The target is a ParE-like toxin from a type II toxin-antitoxin system of Caenispirillum bisanense, and the sequence shown may be only one domain of it. Toxins of this family are typically held in check by a partner antitoxin protein.

Target sequence: MTHLVALPRFQKAAKKMRPAEKAALHDAIRAVVADPAVGDMKVGDLAGTRVHKYRYQATQMLLAYSVSDDGGTITLQAIGTHENFYRDLKRD

The binder is an 86-residue minibinder built from three helices, and it starts as follows.

Starting binder sequence: NREAEELERRFMRLFIRAMRVANEEQRKILLEVFGRFEVNRVMVMGLGALLDREEIEELLRNMRELVEEMESLEERFRRLREEAEQ

Computed backbone of the complex, before any changes:
């Protein structure tokens, strides 16, 4: 039984999205739920975080999430574009 | 969401029944349908507060269709098992 949890930073970002942008995000979340290993596992300061890349129009978007050790919980951490995304993840 | 909870209970009952009569290849088919059902359930139950009404209805519609698909598979696999035993 899989559980999906969204952190406050993720929720704030998702609420700001326009309908078409949110639809692309929801498709990206479906991909993560269907295959939690789809995102690239990060190393160093972000060890334990996976990042799934998806497109919205001409922009590459990054979806950060983690998967619990037993695989039962997926935690949605952040959404963004390249440069500000990693900086903001490290501040938490 | 009360409907999602009811659909999950019905789906799981049908899935368990189908798995009891399924051969190895049929089990792969059942697991694929189970995975598709779970994606929709997880979205409704985990992100419900972030989804609007149309998005929730689409997920519930998908879940209803997958329950119907599981019911059809359970009936078909059960009948094939019974025919093989005659």
């Amino acid at each position: 039984m899989t559980h999906l949890v969204a952190l406050p930073r993720f929720q704030k970002a998702a609420k700001k999205m326009r309908p078409a942008e949110k639809a692309a995000l929801h498709d990206a979340i479906r991909a993560v739920v269907a295959d939690p290993a789809v995102g690239d596992m990060k190393v160093g300061d972000l060890a334990g975080t996976r990042v799934h890349k998806y497109r919205y129009q001409a922009t590459q978007m990054l979806l950060a999430y983690s998967v619990s050790d037993d695989g039962g919980t997926i935690t949605l951490q952040a959404i963004g574009t390249h440069e500000n995304f990693y900086r903001d993840l490290k501040r938490d | 969401n009360r409907e999602a909870e009811e659909l999950e209970r019905r789906f799981m009952r049908l899935f368990i029944r189908a798995m009891r009569v399924a051969n190895e290849e049929q089990r792969k088919i059942l697991l694929e349908v189970f995975g598709r059902f779970e994606v929709n359930r997880v979205m409704v139950m985990g992100l419900g507060a972030l989804l609007d009404r149309e998005e929730i209805e689409e997920l519930l519609r998908n879940m209803r269709e997958l329950v119907e698909e599981m019911e059809s598979l359970e009936e078909r696999f059960r009948r094939l098992r019974e025919e093989a035993e005659q």

The site on the target is mostly helical: Phe10, Gln11, Ala14, Lys15, Lys22, His26, Ile29, Arg30, Val33 and Ala34. Strand residues His3, Leu4, Ala6 and Leu76 add to it, as do Met1 and Thr2 in a loop. It is therefore a greasy surface fringed with positive charge. The binder meets it mainly through its helix 2, where Val39, Arg41, Val42, Met43, Leu47 and Leu50 all make contact. Leu51, in the loop that follows, and Glu55, on helix 3, both reach target His26.

Every structure and every binding outcome below is computed by a model; nothing has been measured. Each round starts from the best design so far, called the reference.

The first round scores the p.Arg41Lys variant, and the predicted verdict is detrimental, so the reference stays as it is. In the reference, binder Arg41 on helix 2 lies against target Met1 and its side chain hydrogen-bonds to the backbone of target Thr2. The model finds no reliable placement for the lysine variant, so its contacts can't be read. Since lysine keeps the positive charge, charge alone is probably not what this position supplies.

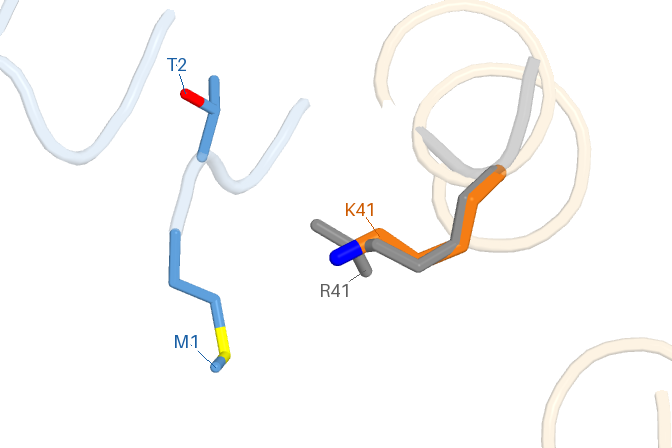
Close-up of p.Arg41Lys with target Met1 and Thr2; the old side chain is gray, the new one orange and the target's residues blue. Throughout, dashed lines are the polar contacts of just the one model drawn; the description keeps to bonds found in a majority of the models.

The next round pairs two mutations, p.Arg41Tyr/p.Glu55Asp. What they do to binding, by prediction, is weaken it, and neither is kept. Position 41 again faces target Met1 and Thr2, while binder Glu55 on helix 3 packs against target His26 and hydrogen-bonds to it. The variant's pose is too uncertain to show what replaces these contacts. Tyrosine lacks arginine's charge and aspartate is shorter than glutamate, so either could plausibly cost something, and the round can't separate them.

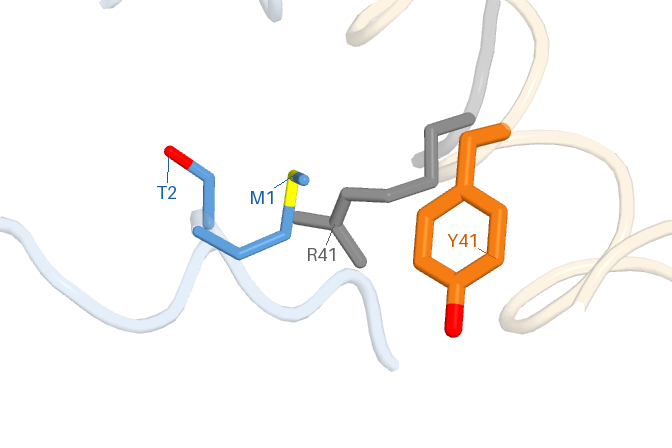
Close-up of p.Arg41Tyr, with target Met1 and Thr2 drawn.

The p.Leu47Ala variant is predicted to show binding on par with the reference, which is retained. Binder Leu47, on helix 2, packs against target Leu4 and Ile29; alanine only grazes Leu4. Nearby, binder Met43 loses its packing on target His26 and binder Leu50 loses its packing on target Lys15, though Leu50's backbone gains a hydrogen bond to His26. That new bond may offset part of the lost packing.

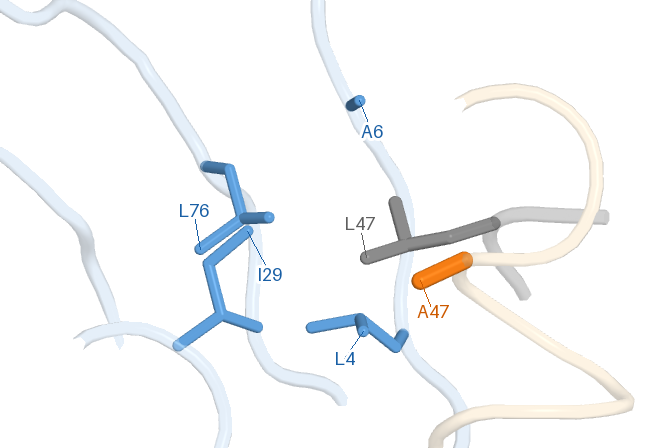
Close-up of p.Leu47Ala, with target Leu4, Ala6, Ile29 and Leu76 drawn.

Entry for this round: p.Met43Gln, binder against the target, a large predicted regression from the reference, and the mutation is dropped. Binder Met43 sits on helix 2 and packs on target His26, Ile29 and Arg30. With glutamine the model no longer commits to a binding pose. Glutamine is similar in length but polar, so a likely reason is that it is a poor match for a position that rests partly on greasy Ile29.

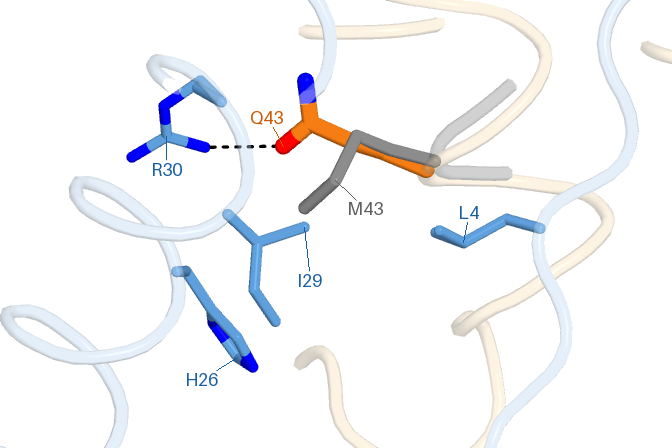
Close-up of p.Met43Gln, with target Leu4, His26, Ile29 and Arg30 drawn.

In the p.Gly46Ile variant, the interaction with the target is predicted to be greatly weakened, and the reference stands. Binder Gly46, on helix 2, has only a marginal contact with target Leu4, so little direct binding is there to lose. The variant gives no trustworthy pose. Glycine has no side chain and isoleucine has a bulky one, so crowding is the probable problem.

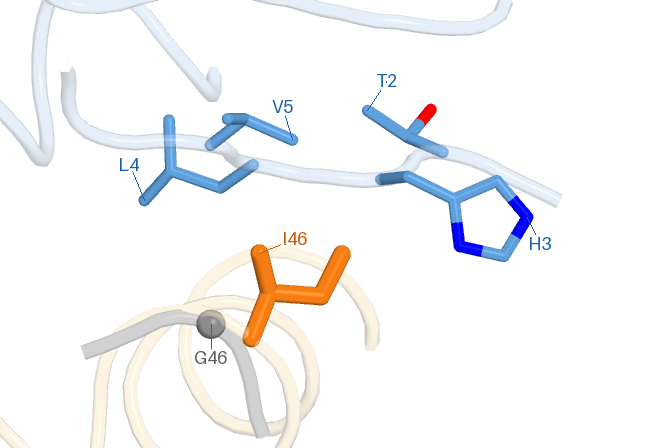
Close-up of p.Gly46Ile, laid onto the earlier design's pose, with target Thr2, His3, Leu4 and Val5 drawn.

With p.Gly46Ala, the binder likely ranks far below the reference, which carries on unchanged. This is the same spot beside target Leu4, now given the smallest side chain that glycine can be swapped for. Here too the predicted complex is not well defined. Alanine is normally comfortable in a helix, so the inference is that the position has almost no spare room, even for a single methyl group.

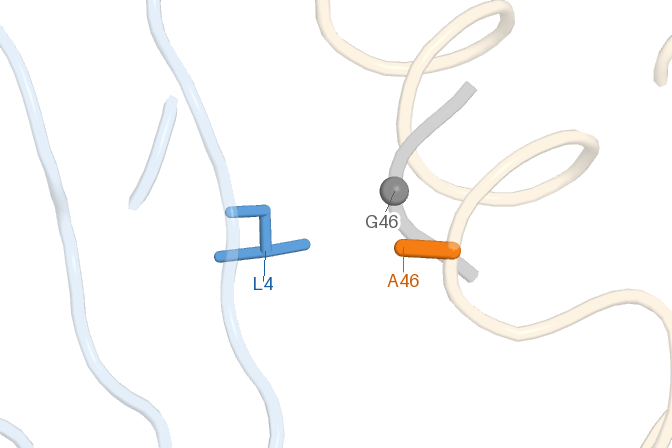
Close-up of p.Gly46Ala, with target Leu4 drawn.

The model scores the p.Met43Phe variant next, and the predicted verdict is detrimental; methionine stays. Phenylalanine keeps the greasy character that glutamine gave up, yet the model still can't place the variant confidently against target His26, Ile29 and Arg30. Apolar character is evidently not sufficient here, and the rigid, bulky ring may simply fit less well than methionine's flexible chain.

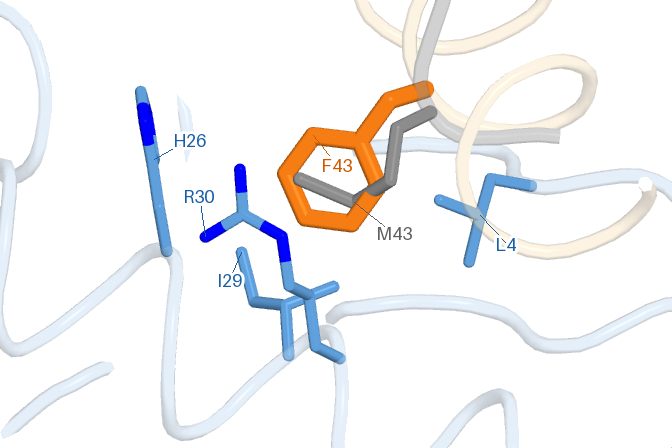
Close-up of p.Met43Phe, with target Leu4, His26, Ile29 and Arg30 drawn.

What p.Leu59Asp does to binding, by prediction, is strengthen it by a large margin, and the mutation is carried forward into a new reference. Binder Leu59, on helix 3, has only a slight contact with target Arg30. Aspartate forms a salt bridge with Arg30 and both packs on and hydrogen-bonds to target His26. Elsewhere, binder Asn40 gains a hydrogen bond to Arg30, binder Met43 reaches target Val33, and binder Asp52 pairs with target Lys22, while binder Val39 lets go of Arg30. The likely driver is a negative charge placed opposite a positive one.

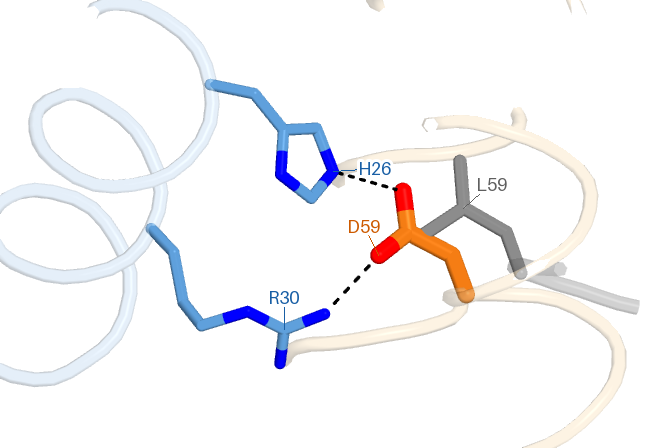
Close-up of p.Leu59Asp, with target His26 and Arg30 drawn.

The p.Val39Asp variant is predicted to show weaker binding than the reference, so valine remains. Binder Val39, on helix 2, packs on target Val33 and Ala34; aspartate keeps only Ala34. Binder Glu55 gains a hydrogen bond to target His26 and a salt bridge with target Arg30, and binder Leu47 gains target Leu76. Against that, Asn40 loses its bond to Arg30, and Met43 loses both His26 and Val33. A charged group facing two apolar residues is the probable fault.

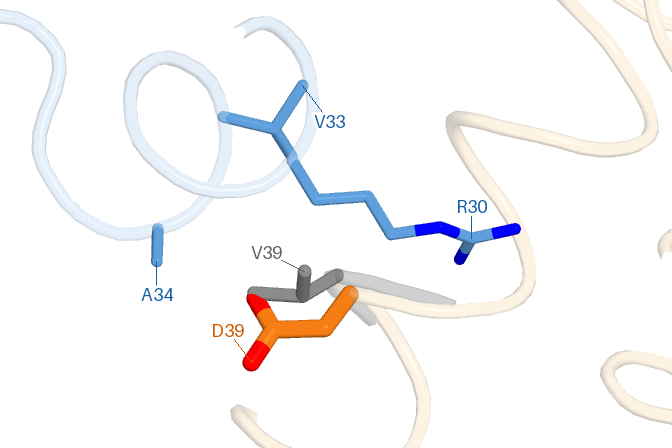
Close-up of p.Val39Asp, with target Arg30, Val33 and Ala34 drawn.

Entry for this round: p.Glu8Ser/p.Val42Glu, binder against the target, a predicted regression from the reference, with neither mutation kept. Binder Glu8, on helix 1, makes only a faint contact with target Met1, and serine makes none that lasts. Binder Val42, on helix 2, packs on target Thr2, Leu4 and Val33. Glutamate holds on to Thr2 and hydrogen-bonds to the backbone of Leu4, but gives up the packing on Leu4 and Val33. Binder Arg41 also loses its bond to Thr2's backbone, and binder Glu58 ends up near target Asp27, which carries the same charge. Putting a charge among apolar neighbors is a plausible cause, though the two mutations aren't separated.

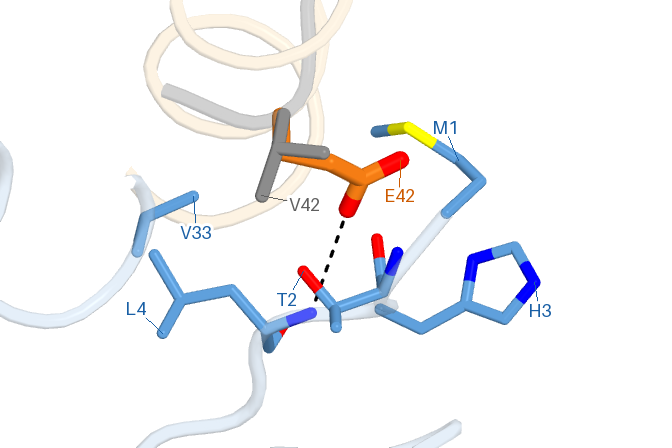
Close-up of p.Val42Glu, with target Met1, Thr2, His3, Leu4 and Val33 drawn.

In the p.Val39Ile/p.Asp59Asn variant, the interaction with the target is predicted to be greatly weakened, and both mutations are dropped. Isoleucine at 39 packs on target Arg30 and Ala34 but no longer on Val33. Asparagine at 59 keeps a hydrogen bond to Arg30 but loses the salt bridge and its contacts with target His26. Binder Asp52 also loses its pairing with target Lys22. Asparagine is neutral, so the missing charge is a reasonable suspect, but this round alone can't assign the blame.

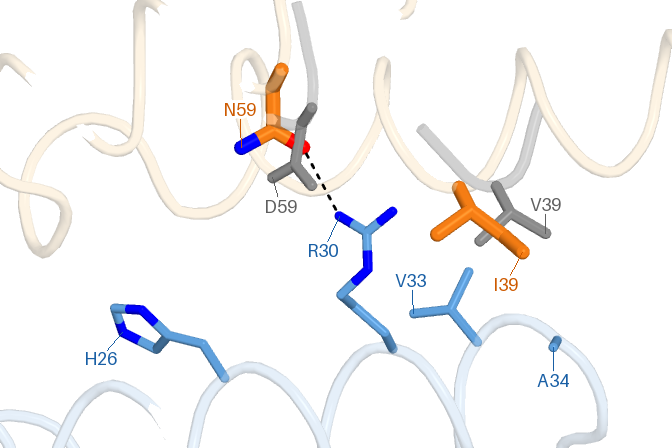
Close-up of p.Val39Ile/p.Asp59Asn, with target His26, Arg30, Val33 and Ala34 drawn.

With p.Arg41Phe/p.Asp59Ser, the binder likely ranks far below the reference, which is unchanged. Phenylalanine still packs on target Met1 but can't replace arginine's hydrogen bond to the backbone of target Thr2. Serine at 59 only brushes target Arg30. Binder Phe34, Phe37 and Glu38 all gain packing on Met1, while the contacts from Asn40 to Arg30, Met43 to Val33 and Asp52 to Lys22 disappear. The extra packing around Met1 probably doesn't make up for the lost polar contacts, whichever mutation costs more.

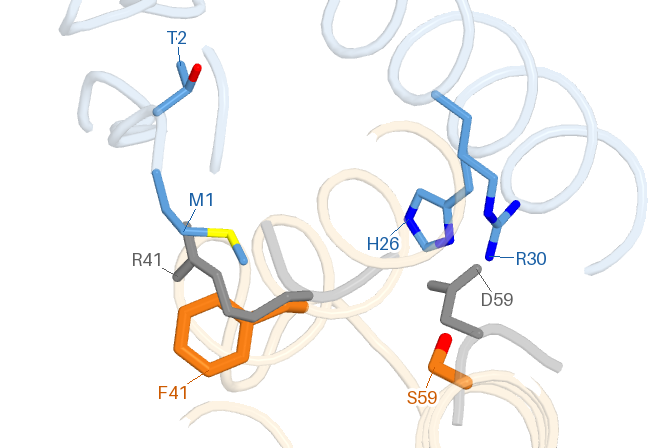
Close-up of p.Arg41Phe/p.Asp59Ser, with target Met1, Thr2, His26 and Arg30 drawn.

The model now scores the p.Leu47Ile/p.Leu51Met variant, and the predicted verdict is beneficial. Both mutations enter the reference together. Isoleucine at 47 packs on target Leu4 and Ile29 just as leucine did, and methionine at 51 still packs on target His26. The differences lie elsewhere: binder Glu8 and Met12 now pack on target Met1 and Val39 regains Arg30, while the contacts from Asn40 to Arg30, Met43 to Val33 and Asp52 to Lys22 go. The contacts don't clearly explain the gain, nor do they show which mutation earns it.

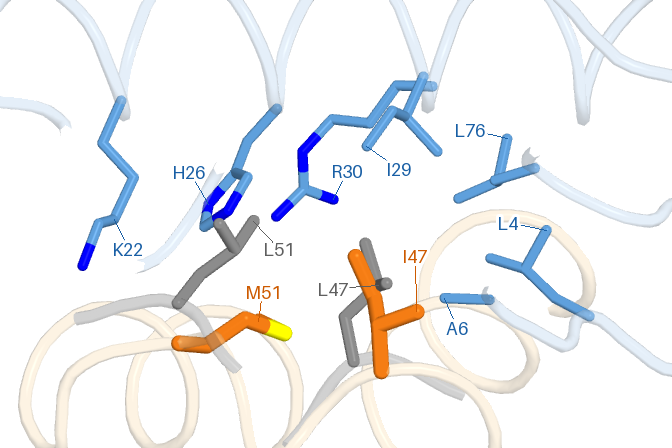
Close-up of p.Leu47Ile/p.Leu51Met, with target Leu4, Ala6, Lys22, His26, Ile29, Arg30 and Leu76 drawn.

What p.Glu38Ser does to binding, by prediction, is weaken it, so glutamate stays. Binder Glu38, on helix 2, packs on target Met1. Serine scarcely reaches it, and binder Met12 on helix 1 loses its own packing on Met1 as well. Serine is much the smaller side chain, so a likely reason is that it leaves Met1 poorly covered.

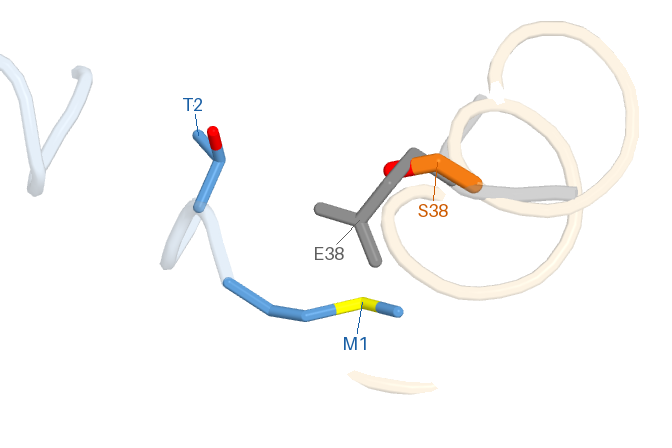
Close-up of p.Glu38Ser, with target Met1 and Thr2 drawn.

The p.Glu55Gly variant is predicted to show binding on par with the reference, and it isn't adopted. That is surprising on paper: binder Glu55 packs on and hydrogen-bonds to target His26 and pairs with target Arg30, whereas glycine has only a passing contact with His26. The contacts of Asn40 with Arg30, Met43 with Val33 and Asp52 with Lys22 return, while those of Glu8 and Met12 with Met1 and Val39 with Arg30 are lost. The regained contacts may compensate for the missing side chain.

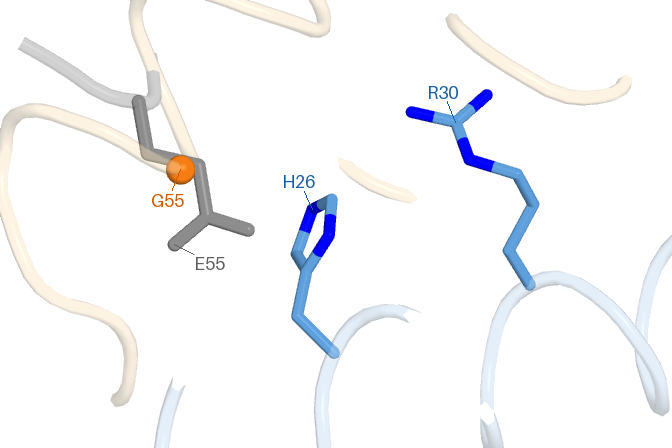
Close-up of p.Glu55Gly, with target His26 and Arg30 drawn.

Entry for this round: p.Val42Ala, binder against the target, a predicted improvement on the reference, and alanine is carried forward. It keeps the packing on target Val33 but gives up target Thr2 and Leu4. Fewer contacts alongside a better prediction is a result the contacts don't explain. What can be said is that a small apolar side chain suits this spot on helix 2.

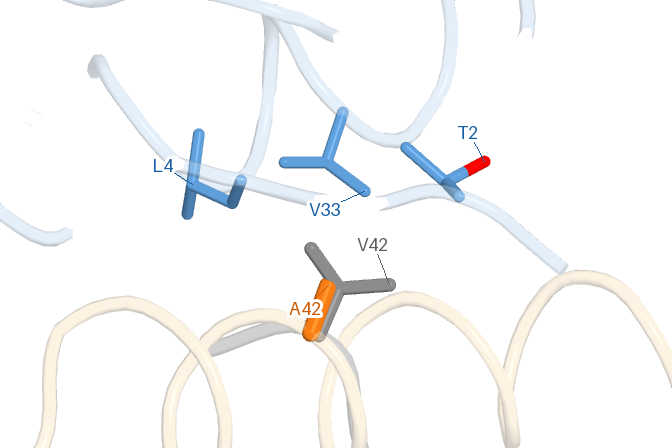
Close-up of p.Val42Ala, with target Thr2, Leu4 and Val33 drawn.

In the p.Val39Ile variant, the interaction with the target is predicted to be preserved, and the reference keeps its valine. Isoleucine packs on target Arg30 and Ala34 but not Val33. Both side chains are apolar and close in size, which probably explains the small effect. Seen alone, this mutation is harmless here, which shifts suspicion for the earlier paired loss toward asparagine at 59, although the background has since changed.

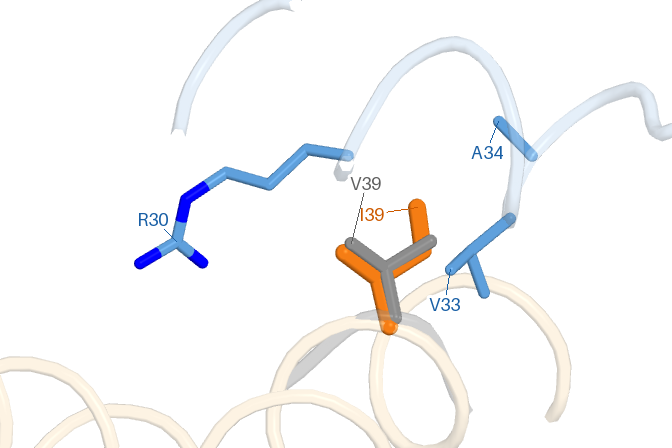
Close-up of p.Val39Ile, with target Arg30, Val33 and Ala34 drawn.

With p.Lys28Arg, the binder likely ranks alongside the reference, which isn't altered. Binder residue 28 is on helix 2 but has no lasting contact with the target, as lysine or as arginine. The swap also keeps the positive charge, so there is little reason to expect a shift.

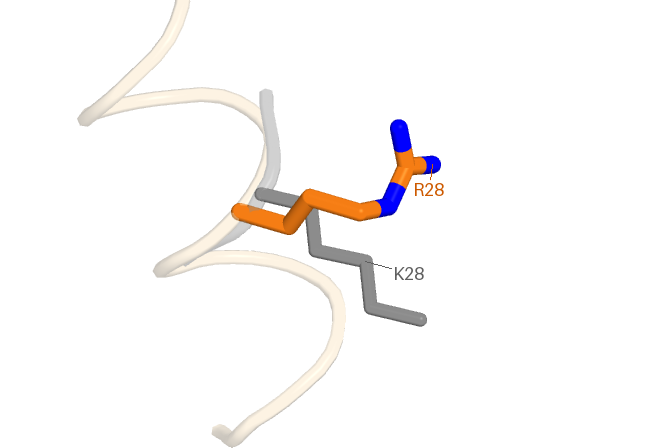
Close-up of p.Lys28Arg, with no target residue near enough to be drawn.

The model then scores the p.Glu25Ala variant, and the predicted verdict is inconsequential; glutamate stays. Binder residue 25, also on helix 2, has no steady contact with the target before or after. Removing its charge probably matters little because it sits away from the interface.

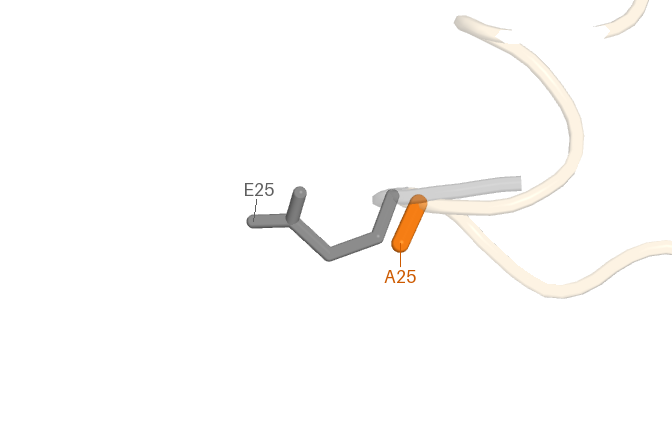
Close-up of p.Glu25Ala, with no target residue near enough to be drawn.

The best design overall is thus the one carrying p.Leu47Ile/p.Leu51Met/p.Leu59Asp/p.Val42Ala, and its binding is predicted to be far better than the starting design's.

Final binder sequence: NREAEELERRFMRLFIRAMRVANEEQRKILLEVFGRFEVNRAMVMGIGALMDREEIEEDLRNMRELVEEMESLEERFRRLREEAEQ

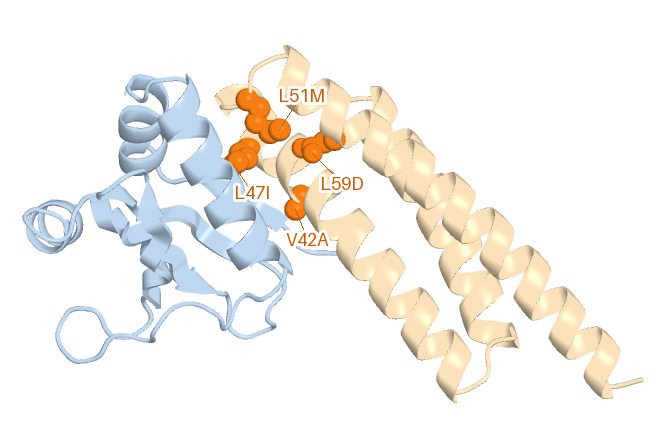
The whole final complex, with the target in pale blue, the binder in pale orange and the side chains that differ from the start as orange spheres.

For the next design against this target, the predictions favor an apolar helix laid along the target's helical face, with charged and polar contacts around it. The clearest single gain is a negative charge at binder 59, facing target Arg30 and His26. Aspartate does this well; asparagine and serine both coincide with large predicted losses, though each arrives with a second mutation.

Binder 43 wants methionine over target His26, Ile29 and Arg30, since polar glutamine and bulky phenylalanine are both predicted to do worse. Binder 46 should stay glycine, as even alanine is heavily penalized. Binder 39 takes valine or isoleucine but not aspartate. Binder 42 favors a small apolar side chain, alanine over valine, and glutamate there is best avoided, with the caveat that it was tried only alongside a change at 8. Binder 47 is forgiving: alanine roughly holds level with leucine, and isoleucine belongs to a pair that improves the prediction, together with methionine at 51.

At the edge near target Met1 and Thr2, the predictions favor keeping arginine at 41. Lysine alone is worse, and tyrosine and phenylalanine fare badly in pairs. Keep glutamate at 38 too, because serine probably leaves Met1 exposed. Glutamate at 55 looks useful from its contacts, yet glycine matches it once aspartate is at 59, so it is a poor place to expect large gains. Positions 25 and 28 lie off the interface, and the changes tried there leave predicted binding as it was.